The target is a bacterial protein disulfide reductase of the TlpA family. The site is a largely hydrophobic patch of loops and an exposed strand, bordered by helices.

Target sequence: MGTFRIQIYAFALILFCACGSGENFKALNTDEIYNFSYNGFEKELKLNHQKNSFALVFFTKDCGVCKEQISVLKKLINHYDFDFFVVLGDAKDFNDAKEWSFEKNLDLKVFYEKKAVNFLSLAVGGVYGVPVLSFFNQGKMEQKFIGLTPYGILENTIKKIKS

The starting design is an 88-residue minibinder: DKAKEKAKELFKKYIEKNKDEKPEVAAYIVLQELAKSEYAKDIKFFRKLAELLLKLVFKFYGYSDEEIEKAIKDLGLVLESIIEIFEQ

Structure prediction before any mutation:
């Protein structure tokens, strides 16, 4: 009985360490499935098995300054070819997230499922409130911004990543 | 007071590699450094430090007292959004 429980615990630990192929997540506003894998030793987040450059933008539905942050994001997307993904931390289900996205007139990919939110929050070192914006440069975190982030700051970060 | 002395210490630390930035960019970077520091754990002290640090940054760039007041006001939403994250 004791050796059997010890084997189960050790097997679970091995599975966590051996999950190198990452996790597949669905998002709103696309039919694509996104694979994310995180390497804690390298602090490296791969998107679709590649060292890509992109940003994760963390929101909740009742974020006080989210309207301002979304307005800034829309301007950036219109000006730069750069991948932004929203992580909506408190959506109850698909319909809740879809209604939020529609209300905000947001045409970004939105991760809303608890598994995706938890995974991506851990990959950026934890998210304790919103907004938070994390920029990845070829899989490595370039910058993490806490709170409302002005256009010029985000623009400079995109230019640095694409240079 | 303790906040004033700490703000002077942190200003020297945070401005050194950012002195060639535009004033508003340097101010934002200093706020981000403070938000990532141990001082974010005490929100009353954090707010006092943030305001003192911003004054020091804008003074470094030669802003008048009136220009400092306006510049800090213009950062108000940014500062409050950071504080709300740590206030719970």
């Amino acid at each position: 009985m004791g050796t059997f429980r010890i084997q189960i615990y050790a097997f679970a630990l091995i599975l966590f360490c051996a999950c190198g192929s990452g996790e597949n997540f669905k998002a709103l506003n696309t039919d694509e499935i996104y694979n994310f894998s995180y390497n804690g030793f390298e602090k490296e987040l791969k998107l679709n098995h590649q060292k890509n450059s992109f940003a994760l933008v963390f929101f909740t539905k009742d974020c006080g300054v989210c309207k301002e942050q979304i307005s800034v994001l829309k301007k950036l997307i219109n000006h730069y070819d750069f991948d932004f993904f929203v992580v909506l931390g408190d959506a109850k289900d698909f319909n809740d997230a879809k209604e939020w996205s529609f209300e905000k007139n947001l045409d970004l990919k939105v991760f809303y499922e608890k598994k995706a939110v938890n995974f991506l929050s851990l990959a950026v070192g934890g998210v304790y409130g919103v907004p938070v914006l994390s920029f990845f440069n070829q899989g490595k975190m370039e910058q993490k911004f806490i709170g409302l982030t002005p256009y010029g700051i985000l623009e400079n970060t995109i230019k640095k990543i694409k240079s | 007071d303790k906040a004033k002395e700490k703000a002077k210490e942190l200003f020297k630390k945070y401005i050194e590699k950012n002195k060639d930035e535009k004033p508003e960019v340097a101010a934002y970077i200093v706020l981000q450094e403070l938000a990532k520091s141990e001082y974010a754990k005490d929100i009353k002290f954090f707010r006092k430090l943030a305001e003192l640090l911003l004054k020091l940054v804008f003074k470094f760039y030669g802003y008048s007292d009136e220009e400092i007041e306006k510049a800090i006001k213009d950062l108000g939403l940014v500062l409050e959004s950071i504080i709300e994250i740590f206030e719970q």

On the binder's helix 2, V25, Y28, Q32 and K36 lie along the target's stretch from Q143 to I153. On helix 4, L77, V78 and S81 gather around target L148, while I85 and F86 meet target I146. All structures here are models, and the binding effects estimated from them have not been tested in the laboratory. Each variant is made from the current lead, the best design so far, and compared with it.

## Y28F

What happens when Y28F removes a hydroxyl from helix 2? Predicted affinity decreases sharply. The tyrosine rests against target F145, T149, P150 and I153 and hydrogen-bonds to T149, whereas the variant cannot be placed reliably on the target. The starting design may depend on that bond, and it remains the current lead.

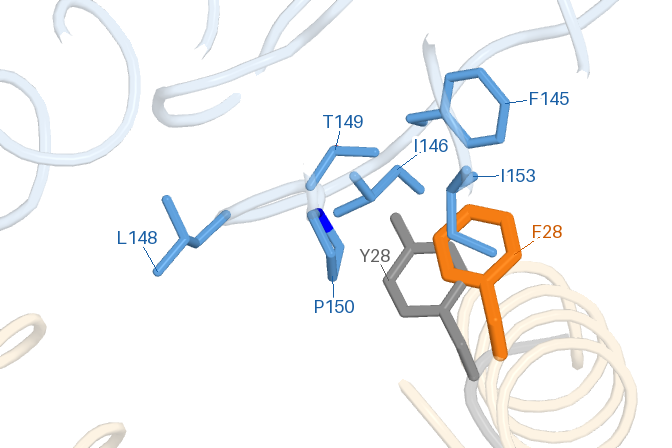
Y28F is overlaid on the earlier pose, with the old side chain gray, the new one orange and target residues, including F145, T149, P150 and I153, blue. Dashes in these pictures mark polar contacts in a single prediction; some don't hold up in repeat predictions, and the text doesn't count them.

## Y28F with V78I

And if Y28F comes together with V78I on helix 4? The pair ranks far higher and becomes the current lead. F28 keeps the tyrosine's packing without its hydrogen bond. I78 retains valine's contact with target L148 and also reaches P150, and binder A35 now meets target I146. Only V78I separates this variant from the previous one, so its extra carbon plausibly helps seat the binder.

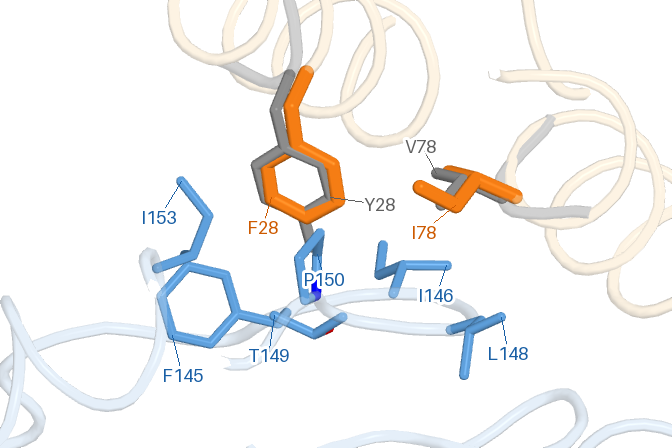
Y28F and V78I appear with target F145, L148, T149, P150 and I153.

## I85Y

How does I85Y fare near the end of helix 4? It is predicted to be strongly deleterious. Isoleucine fits against target G129, V130 and I146, and with tyrosine no dependable binding arrangement emerges. The long, polar-tipped ring may be too bulky here.

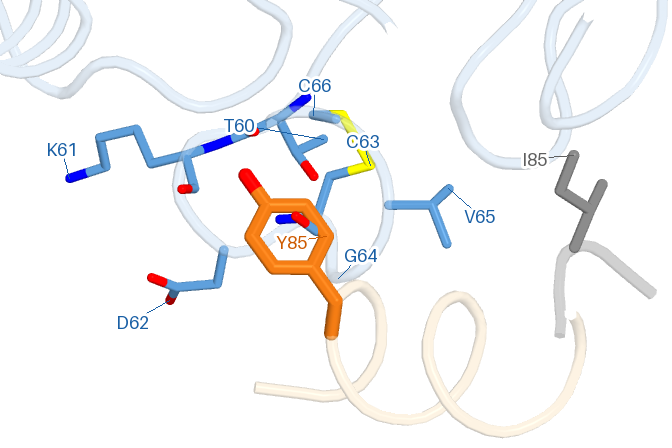
I85Y is overlaid on the earlier pose beside target residues T60 through C66.

## I82H

What does I82H do on the same helix? Computed binding goes down steeply. I82 only grazes target I146 and G147, yet the histidine variant has no well-defined placement. Such light contact explains little, though a polar ring might disturb the binder's own packing.

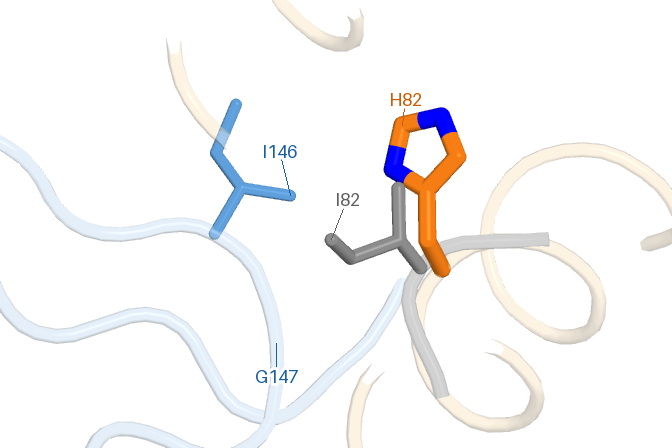
I82H is shown near target I146 and G147.

## F28V

What follows when F28V trades a ring for a small branched side chain? The variant ranks far lower. Phenylalanine spans target F145, T149, P150 and I153, while valine leaves the binder's position uncertain. It is probably too short to cover that surface.

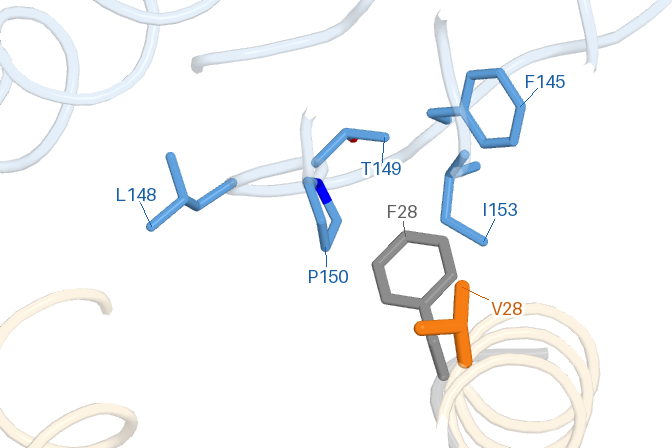
F28V is superimposed on the earlier pose with target F145, T149, P150 and I153.

## L77K

How does the site respond to a positive charge on helix 4, through L77K? Predicted affinity increases, and this variant becomes the current lead. Leucine touches target V65, E68 and L148. Lysine gives up V65, keeps L148 and forms a salt bridge with E68. Its hydrocarbon stem and charged tip seem well matched to a spot where a hydrophobic patch meets an acidic residue.

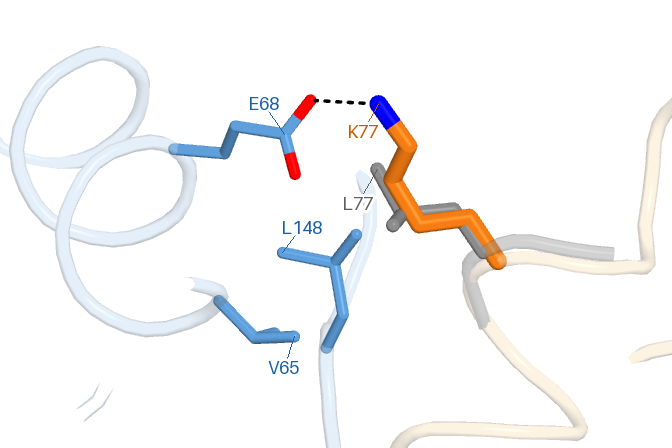
L77K is shown with target V65, E68 and L148.

## L75A

What comes of shortening a nearby side chain with L75A? The mutation is computed to be unfavorable. Neither residue keeps a consistent contact with the target, so the interface offers no explanation. Leucine may help hold helix 4 within the binder's fold.

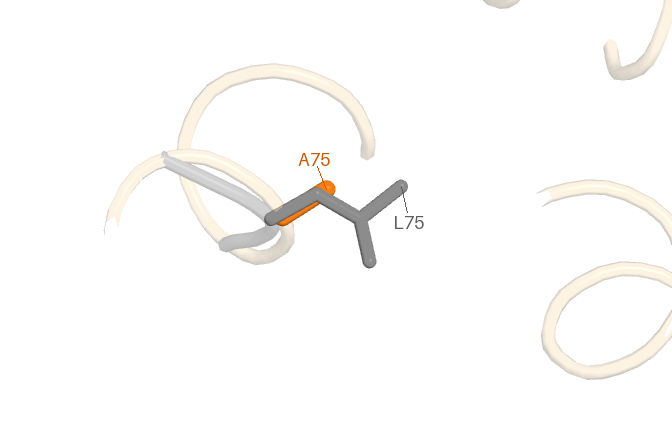
L75A is shown with no target residue close enough to draw.

## F58Y

What about adding a hydroxyl on helix 3 with F58Y? The change is predicted to be neutral, and F58 stays. Neither ring steadily engages the target, which fits the lack of effect.

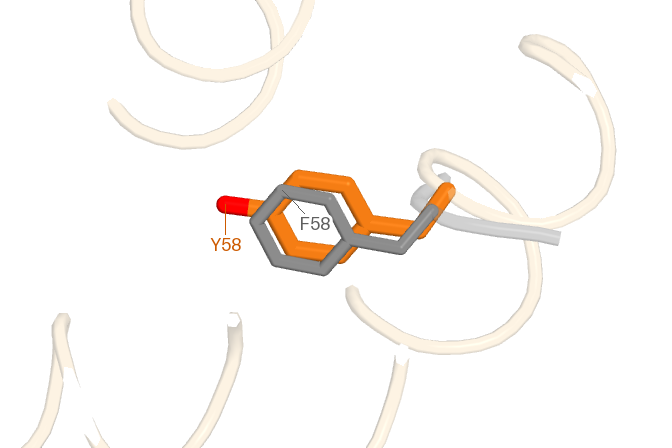
F58Y appears without any target residue in drawing range.

## K77I

Where does K77I leave the design? Computed binding falls a long way. Isoleucine touches target V65 and L148, and binder S81 gains packing against L148, but lysine's salt bridge to E68 is gone. Both hydrophobic residues tried here trail lysine, suggesting that the charge pair is worth more than added nonpolar contact.

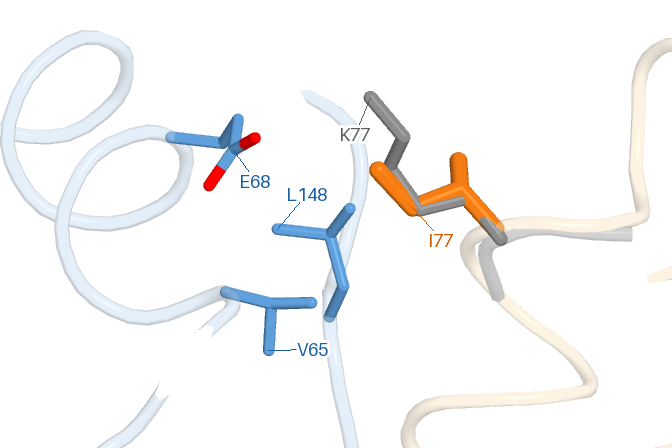
K77I is drawn beside target V65, E68 and L148.

## V25L

What does one more carbon do on helix 2, in V25L? The variant ranks lower. Valine and leucine both lean on target I153, and binder S81 again picks up packing with target L148. These contacts do not account for the drop, although the longer side chain may fit less comfortably.

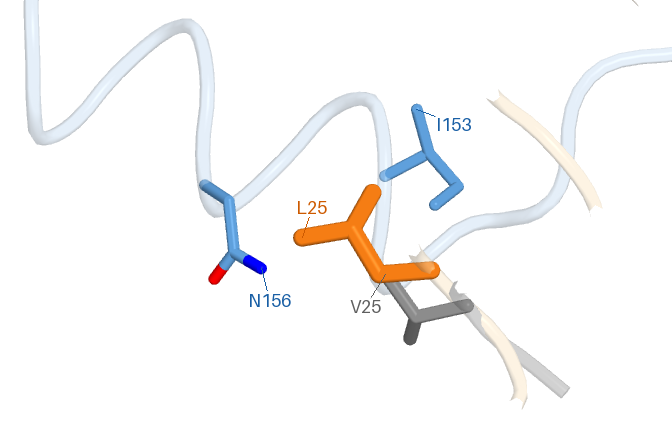
V25L is shown next to target I153 and N156.

## F28Y

What if F28Y restores the original tyrosine, now alongside K77 and I78? Predicted affinity decreases, so F28 stays. The ring still covers target F145, T149, P150 and I153, and the hydrogen bond to T149 returns. Tyrosine is preferred in the starting design and phenylalanine here, so the hydroxyl's value appears to depend on its surroundings. Perhaps, with I78 also against target P150, the bond no longer repays the cost of taking the hydroxyl out of water.

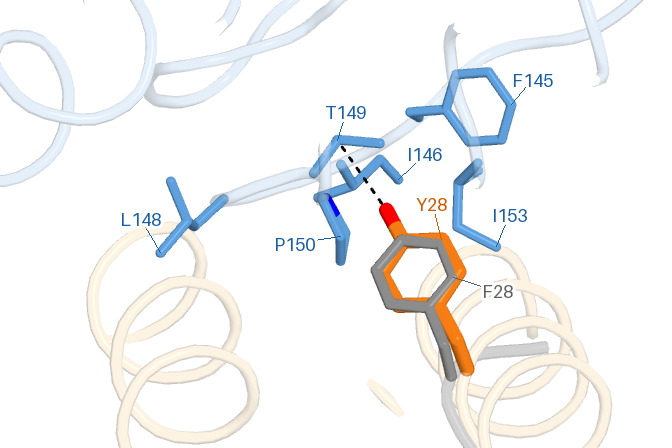
F28Y appears among target F145, T149, P150 and I153.

## K36S

How does a short polar residue serve on helix 2, in K36S? It is predicted to be deleterious. Lysine hydrogen-bonds to target Q143 and the backbone of K144, whereas serine merely brushes I146. It apparently lacks the reach to make those bonds.

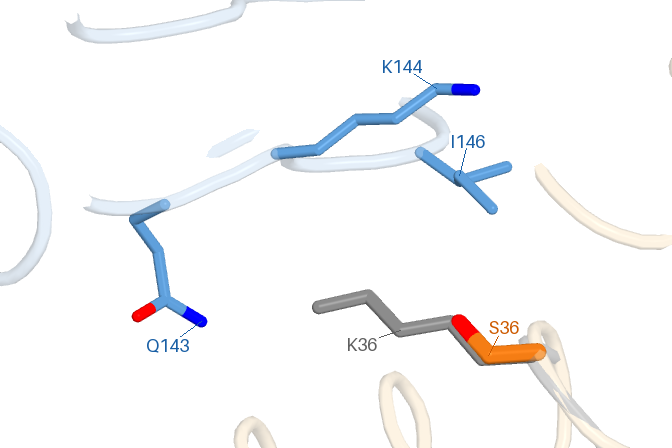
K36S is shown with target Q143, K144 and I146.

## K36L

And a hydrophobic residue at the same place, K36L? Computed binding goes down here too. Leucine settles against target I146, as does binder I82, but the bonds to target Q143 and K144 are lost. Both replacements therefore point to lysine's polar contacts as the likely source of its advantage.

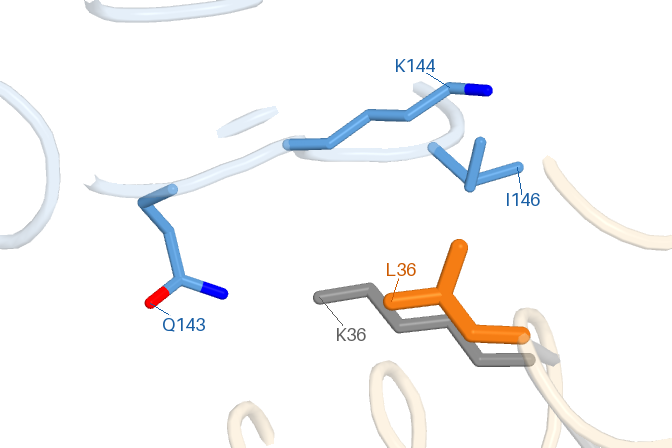
K36L is drawn alongside target Q143, K144 and I146.

## I29F

What happens when I29F puts another ring on helix 2? The mutation is predicted to be beneficial and joins the current lead. Isoleucine makes no lasting contact with the target, but phenylalanine reaches F145 and I153, and binder K36 adds packing against target I146. The larger side chain seems to extend the hydrophobic surface that its neighbor F28 presents.

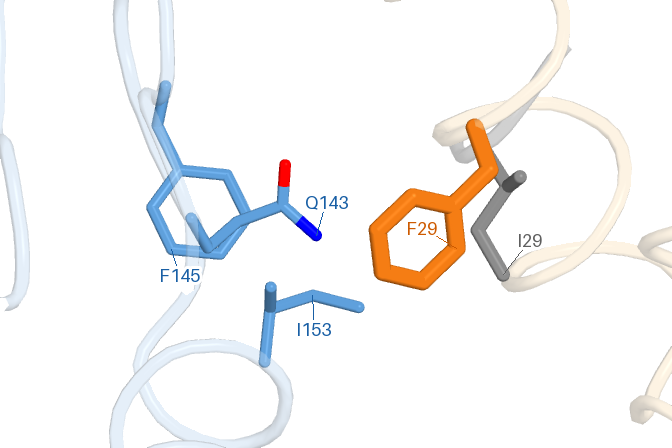
I29F is shown with target Q143, F145 and I153.

## E84Y

What is the effect of E84Y, which swaps an acid for a ring on helix 4? Predicted affinity is essentially unchanged, and E84 is kept. Glutamate only skims target V65, and tyrosine finds no regular partner, so this position appears peripheral.

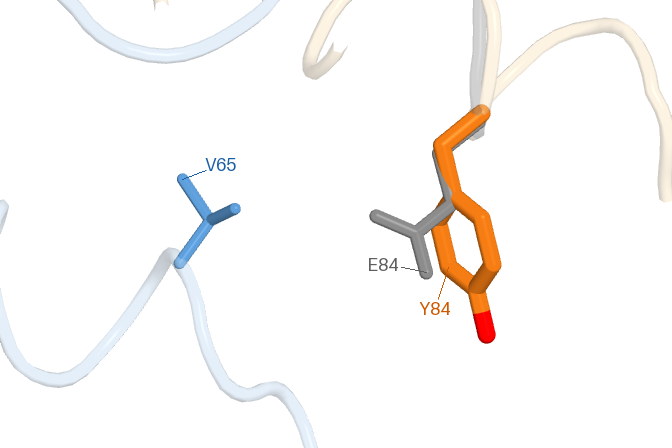
E84Y appears near target V65.

## Q32G

What results when Q32G removes a side chain from helix 2? The change is computed to be highly unfavorable. Glutamine lies against target F145 and hydrogen-bonds to the backbone of I146, while the glycine variant yields no trustworthy complex. Losing that anchor is a likely cause, and glycine's flexibility may also weaken the helix.

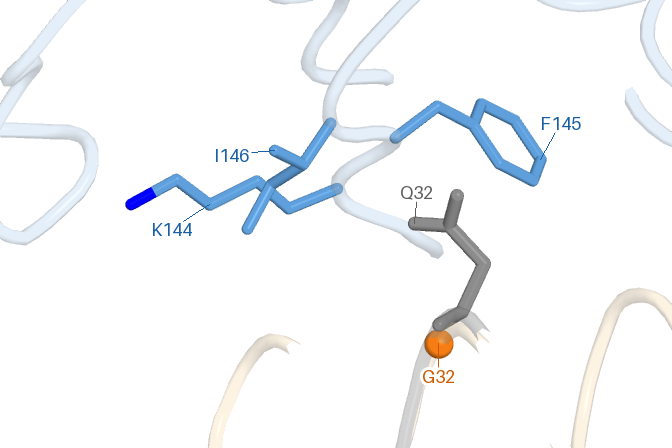
Q32G is overlaid on the earlier pose beside target K144, F145 and I146.

## F86L

How does F86L play out at the end of helix 4? It ranks about level with the current lead, which keeps F86. Leucine loses phenylalanine's contact with target I146, while binder Q88 gains one with target Y128. The two changes may offset each other, or both may matter little.

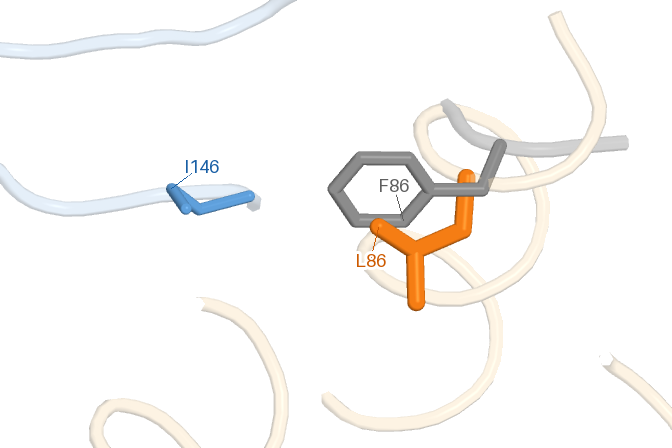
F86L is shown beside target I146.

## The resulting design

The best design overall carries Y28F, I29F, L77K and V78I. It ranks far above the start, and its interface is predicted with confidence.

Its sequence: DKAKEKAKELFKKYIEKNKDEKPEVAAFFVLQELAKSEYAKDIKFFRKLAELLLKLVFKFYGYSDEEIEKAIKDLGKILESIIEIFEQ

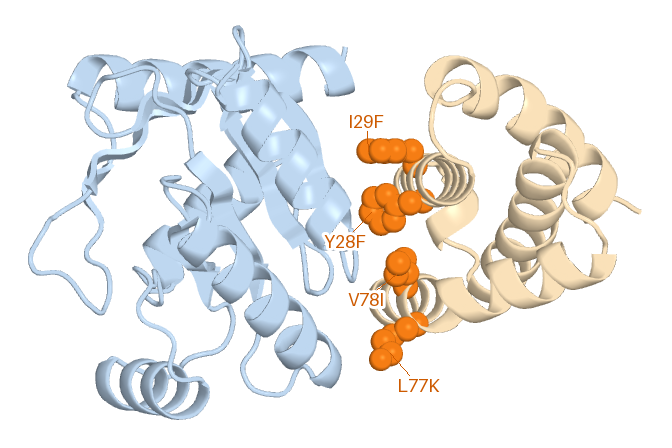
The whole complex shows the target in pale blue and the binder in pale orange, with side chains that differ from the start as orange spheres.

So what does this target want from a binder? The predictions favor broad hydrophobic coverage of target F145, P150 and I153, supplied by phenylalanines at binder positions 28 and 29 and isoleucine at 78. Phenylalanine outranks tyrosine at 28 only in a design that has I78, so those positions are best chosen together. Valine is preferred to leucine at 25, and isoleucine to tyrosine at 85, against target G129, V130 and I146.

Around that patch, the predictions favor long polar side chains with specific partners: binder Q32 for the backbone of target I146, K36 for target Q143 and the K144 backbone, and K77 for target E68. Binder S81 also bonds to the backbone of target L148, though no variant tests it.

The models tolerate the substitutions tried at binder positions 58, 84 and 86. They argue against shrinking F28 or Q32, replacing either interface lysine with a hydrophobic residue, shortening K36, and assuming that L75 and I82 are free to change because they make little contact with the target.